# A nanobody against an Oscillospiraceae peptidase domain

The target was a peptidase S24/S26A/S26B/S26C domain-containing protein from Oscillospiraceae. Its site combined the start of the chain, a helix, several strands bearing aromatic side chains, and neighbouring loops.

Target sequence: MSEKVSLNDMAPVIRDALDNHGEVSFVSAGRSMLPLIRDRKDTITLVKPKKAIKPGDIVFYQRDNGQFVLHRVMFINSGAFVMRGDNQWDNEYNIRSDQIIGVLKSFERDGKVHNVTDSDYLMYVKFLSVIRFIRKTYYGFKSKVYKFVKYLVKR

Starting nanobody: QVQLVESGGGLVQAGGSLRLSCAASGNISDIFNMGWYRQTPGSQRELVATIVAINGTFAGNTNYVDSVKGRFTISGDNAKNTVYLQMSSLKPEDTAVYYCNLDQIDLFLSRSYDYWGQGTQVTVSS

All structures and binding outcomes here were computed, not measured. Numbering is sequential along each chain and follows no antibody scheme, and every substitution was in the binder.

## The strand beside CDR2 and the far end of CDR3

The first substitution, N55->G, removed a CDR2 side chain that rested against target S25. When it was introduced, predicted binding was essentially unchanged. The glycine formed a backbone-to-backbone hydrogen bond with S25, perhaps offsetting the lost packing. The starting design was kept.

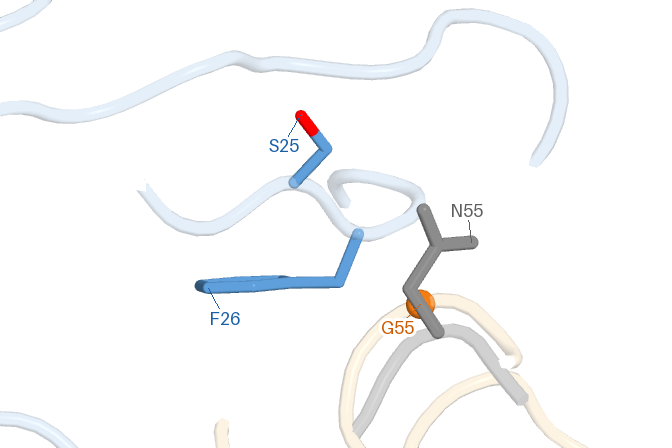
N55->G beside target S25 and F26, with the old side chain gray, the new residue orange and target residues blue. Each close-up shows one of several predicted models, with close polar atoms joined by dashes; the text goes by what most predictions agree on, which may be fewer bonds.

S112->T altered a CDR3 residue with no steady target contact. The variant's modelled grip was no tighter or looser, and it was set aside. The threonine reached target L7, while binder L47 traded target E3 for S2, apparently with little net effect.

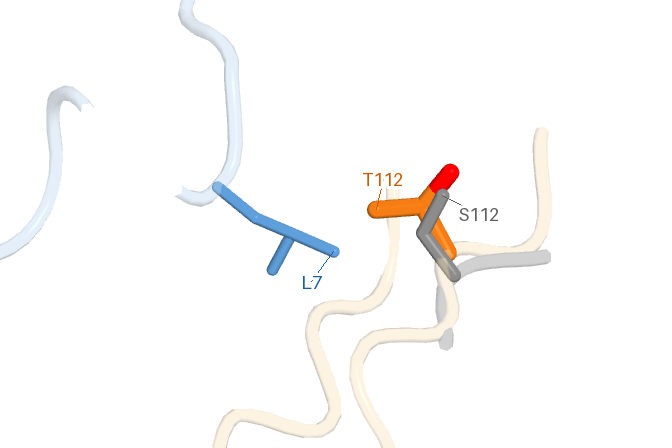
S112->T beside target L7.

## The aromatic patch and its surroundings

I54->F/L107->Y/F108->D/L109->V changed four hydrophobic contacts. I54 had touched target V24 and L109 target R40, while L107 covered target M10, F26 and F68, and F108 covered target F26, S28, A29 and F60. Per the model, binding moved sharply downward, and the variant was dropped. No reliable pose emerged. Putting a charge into an aromatic patch was a plausible cause, though not an isolated one.

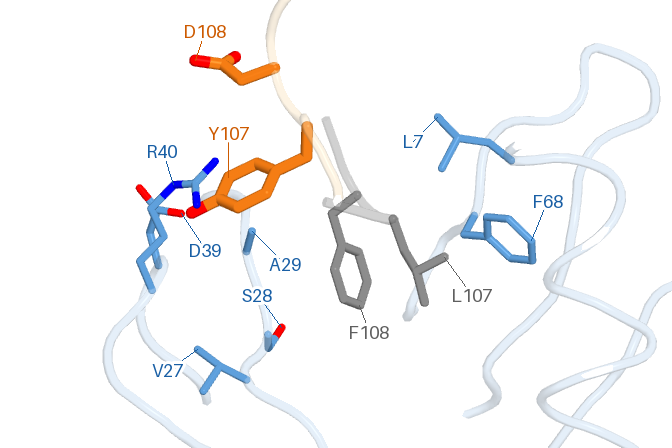
L107->Y/F108->D laid onto the earlier pose, near target V27, S28, A29 and F68.

In N33->V/A53->N/N55->G/D103->R, the old N33 and N55 had met target V5 and S25 respectively, D103 had grazed target K4, and A53 had no steady partner. The complex was predicted to form about as readily, so nothing was carried forward. R103 brushed target V5, while position 33 lost its contact and binder D114 lost its salt bridge to target K4, suggesting that neither was essential.

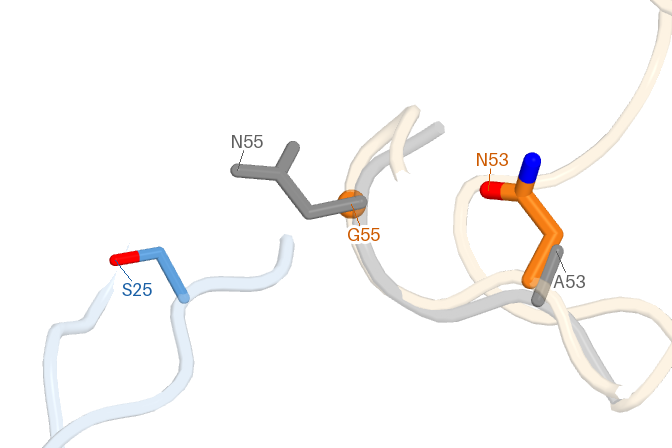
A53->N/N55->G near target S25.

S110->D replaced a CDR3 serine lightly touching target L7 and Q67. The edited binder was expected to bind less strongly and was not kept. The aspartate lay against L7, and binder D30 lost its packing with target V27. A charge beside a leucine may have been costly to strip of water.

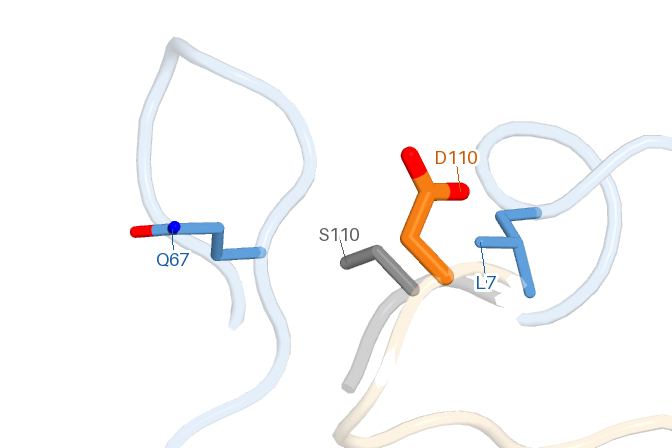
S110->D with target L7 and Q67.

D106->Q/L107->Y/F108->V/S110->F changed that serine, both residues on the aromatic patch, and D106, which formed a salt bridge with target R40. With these introduced, predicted binding was greatly weakened, and the variant was discarded. It could not be placed reliably, so lost charge pairing and poorer hydrophobic fit remained only possible explanations.

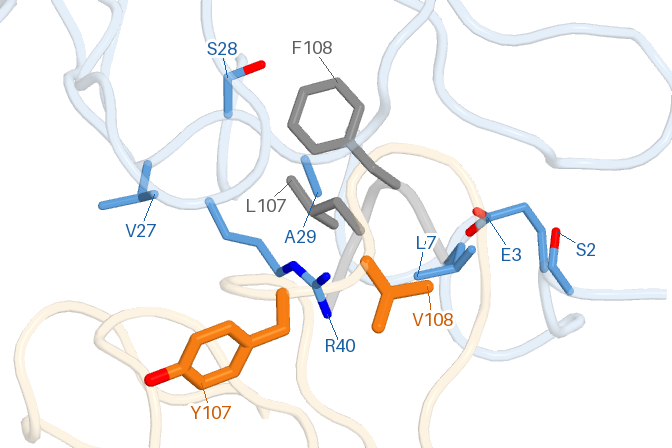
L107->Y/F108->V with target residues including V27, S28, A29 and R40.

V52->A/I54->V/N55->G/F108->W trimmed the CDR2 side chains on target V13, V24 and S25 and enlarged the ring beside target F26. The variant's computed grip was far looser, leaving the starting design in place. Without a dependable pose, lost CDR2 packing could not be distinguished from crowding by tryptophan.

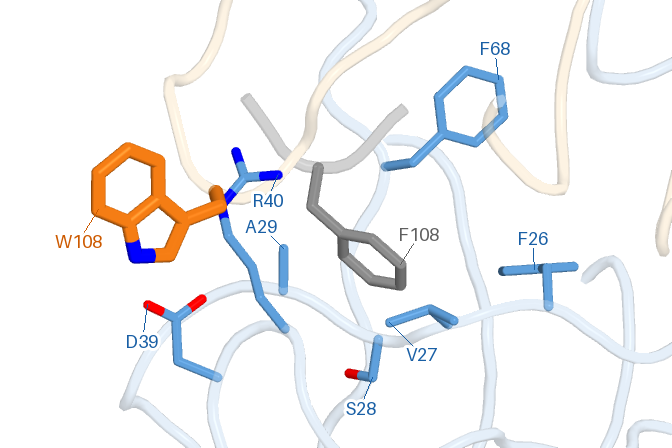
F108->W laid onto the earlier pose, near target F26, S28, A29 and F68.

## The loops and strand bordering the patch

T57->L/D103->R/L109->Y/S110->Q came next. T57 had no steady partner, L109 leaned on target R40, D103 skimmed target K4, and S110 skimmed target L7 and Q67. Per the model, binding moved upward, and this became the best design so far.

In a shifted pose, Y109 lay against target A29 and R40 and hydrogen-bonded to target D39 and the G30 backbone. Q110 met target Q67, hydrogen-bonded to the target G66 backbone, and paired its own backbone with that of target V5. Binder R111 and Y113 picked up target E3 and S2, although the D114 salt bridge was lost. Tyrosine and glutamine can both pack and hydrogen-bond, which probably suited these loops. L57 made no steady contact and R103 very little, but no single substitution could be credited.

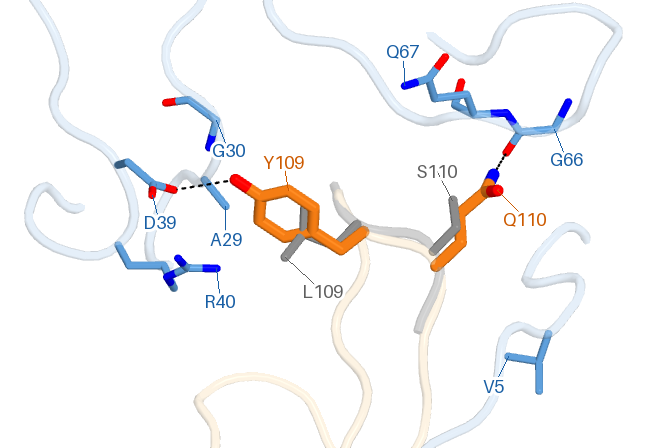
L109->Y/S110->Q among target V5, A29, G30, D39, R40, G66 and Q67.

On this new background, N55->L replaced the asparagine resting on target S25. The complex was predicted to form far less readily, so N55 stayed. Leucine still touched S25, and binder N61 gained a hydrogen bond to target D16, so the contacts did not explain the loss.

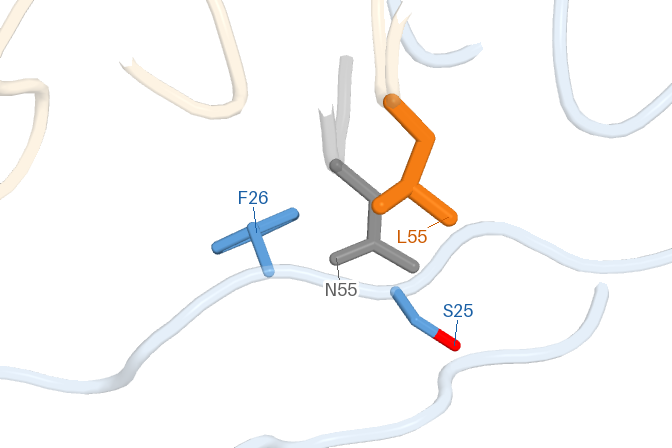
N55->L beside target S25 and F26.

## The centre of CDR3

L107->R altered the leucine now nestled against target M10, F26, F60 and F68. The edited binder was expected to bind much less strongly and was dropped. It took a different pose, with arginine only grazing target F26 and V27. The hydrophobic patch probably could not accommodate a charge in the earlier arrangement.

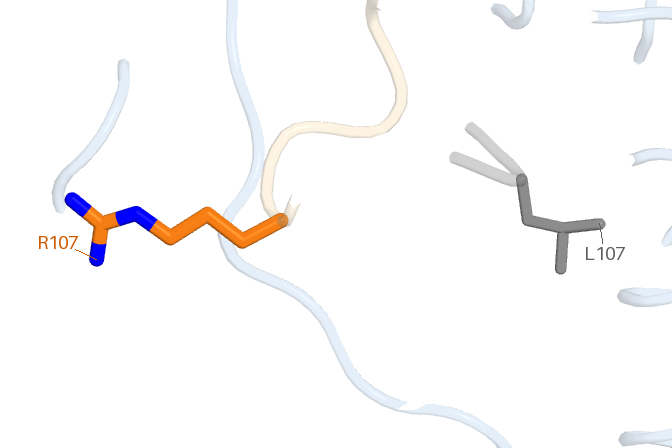
L107->R, with the old binder laid onto the new pose.

D30->M/I54->W/F108->Y/Q110->S spanned all three CDRs. D30 had hydrogen-bonded to the target V27 backbone, I54 had lightly touched the target's helix and strand, F108 sat on the patch, and Q110 held target V5, G66 and Q67. When these were introduced, predicted binding was greatly weakened, and none was kept. No trustworthy pose was found, though removing two hydrogen-bonding side chains may have contributed.

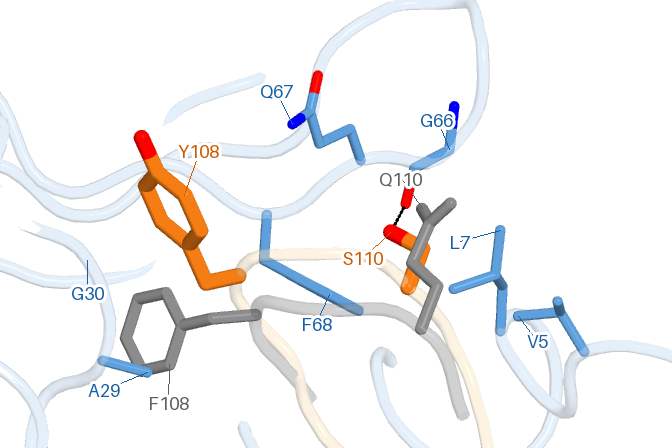
F108->Y/Q110->S with target residues including V5, A29, G66, Q67 and F68.

R103->K/F108->M/Q110->T/Y113->L again changed F108 and Q110, along with the residues near target V5 and S2. The variant's modelled grip was far looser, and it was rejected. M108 retained only target A29, and T110 merely brushed target G66, Q67 and F68. Lost aromatic packing and hydrogen bonds were likely contributors.

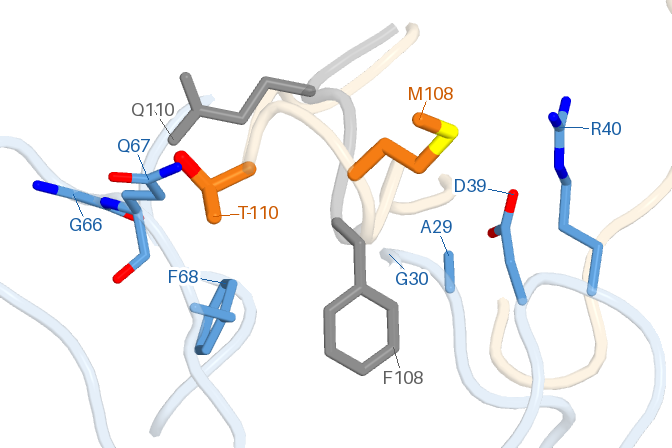
F108->M/Q110->T near target A29, G66, Q67 and F68.

D30->S/N55->K/L107->R/R111->S replaced residues touching target V27, S25, the aromatic patch and E3, respectively. Per the model, binding moved neither up nor down, and the best design so far stood. In a different pose, R107 bonded backbone to backbone with target V27, S111 grazed target K4 and L7, and S30 and K55 had no steady contacts. The cost of arginine at 107 evidently depended on the accompanying substitutions and perhaps the pose.

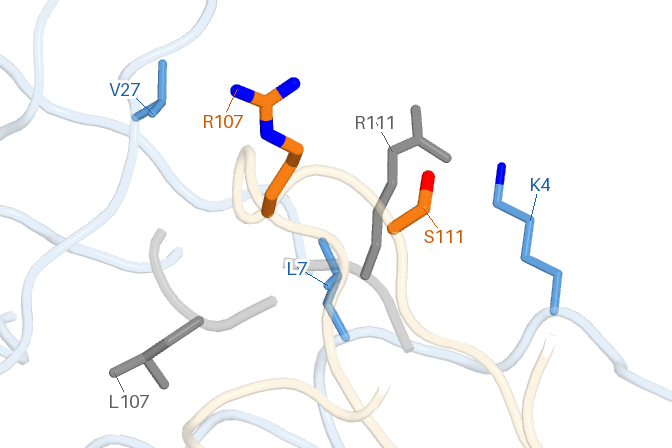
L107->R/R111->S near target K4, L7 and V27, with the old binder laid onto the new pose.

Y109->R removed the tyrosine engaging target A29, G30, D39 and R40. The complex was predicted to form far less readily, so Y109 was retained. Arginine found no steady partner, the pose shifted, and binder L107 left target M10, although new contacts formed along the target's helix. Loss of the ring and its hydrogen bonds, perhaps with repulsion from target R40, could explain this.

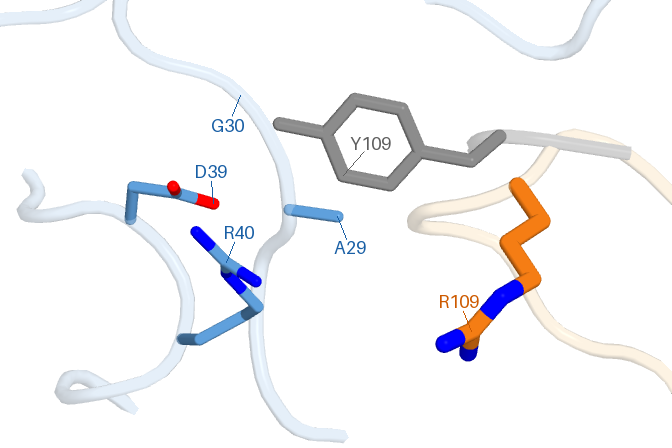
Y109->R with target A29, G30, D39 and R40.

D30->G/N55->Y/F108->Y/Y109->F changed that tyrosine, its neighbour on the patch, and the residues on target V27 and S25. This binder was expected to bind much less strongly and was set aside. Its pose was uncertain. Gaining a hydroxyl at 108 and losing one at 109 might both have mattered, as might the other substitutions.

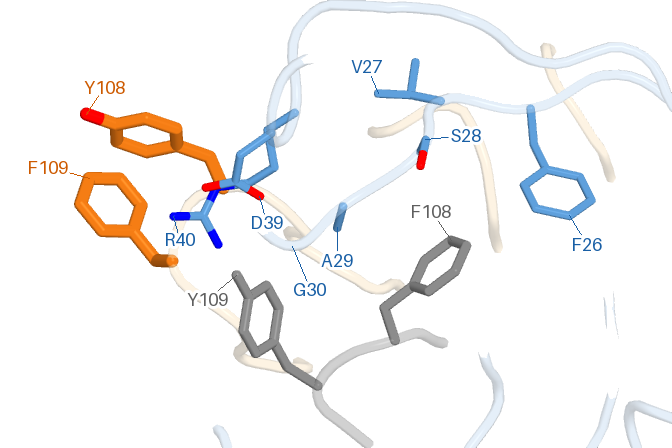
F108->Y/Y109->F laid onto the earlier pose, near target F26, A29, G30, D39 and R40.

## CDR2 and the target helix

In V52->I/R103->G/F108->T/S112->R, the old V52 had touched target V13, R103 had grazed target V5, F108 had covered the patch, and S112 had paired backbones with target E3. On their introduction, predicted binding was greatly weakened, and the variant was dropped. The pose changed: I52 touched target V13 and D16, while T108 and R112 hydrogen-bonded to the backbones of target V27 and L7. These contacts apparently could not replace those lost, including the aromatic packing.

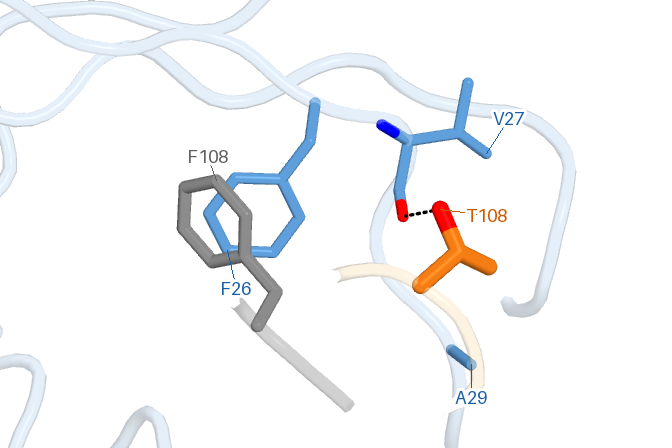
F108->T near target F26, V27 and A29, with the old binder laid onto the new pose.

A53->I enlarged a CDR2 residue with no steady target contact. The variant's computed grip was tighter, and it became the best design so far. Isoleucine had no steady contact either, but binder F58 gained a backbone hydrogen bond to target H21. The effect may have been indirect, with the branched side chain shaping CDR2.

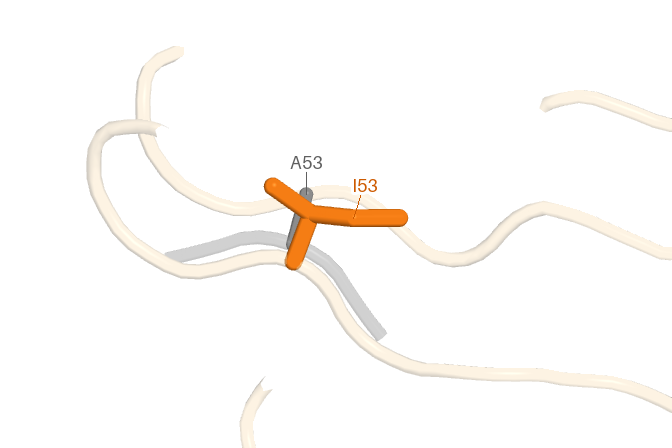
A53->I, with no target residue close enough to be drawn.

## The interface as a whole

The best design overall carried A53->I/T57->L/D103->R/L109->Y/S110->Q. It was predicted to bind far better than the start, with moderate confidence in its modelled interface.

Final nanobody: QVQLVESGGGLVQAGGSLRLSCAASGNISDIFNMGWYRQTPGSQRELVATIVIINGLFAGNTNYVDSVKGRFTISGDNAKNTVYLQMSSLKPEDTAVYYCNLRQIDLFYQRSYDYWGQGTQVTVSS

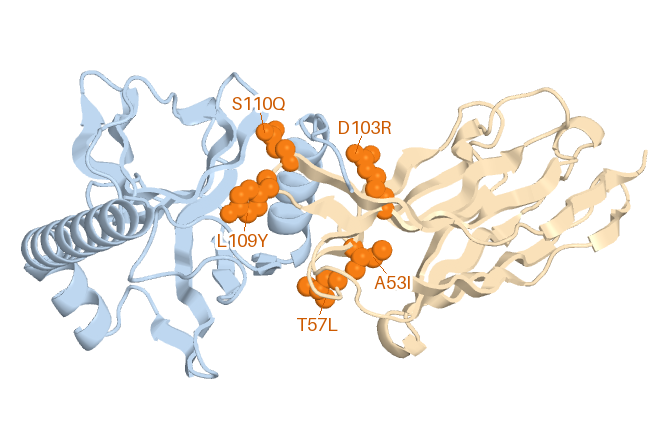
The final complex, with the target pale blue, the binder pale orange and side chains differing from the start as orange spheres.

The predictions favored a hydrophobic CDR3 centre, with binder L107 and F108 against target F26, F60 and F68. Every variant replacing F108 fared far worse, although none changed it alone. Around that centre they favored polar partners: binder Y109 reaching target G30 and D39, Q110 at target G66 and Q67, D106 paired with target R40, and D30 at the target V27 backbone. Of these, Y109 had the clearest individual support. In CDR2 they favored isoleucine at 53, apparently for loop shape, while V52, I54 and N55 stayed against the target's helix and strand.

They argued against arginine at binder position 109, aspartate at 110, leucine at 55, and arginine at 107 when introduced alone.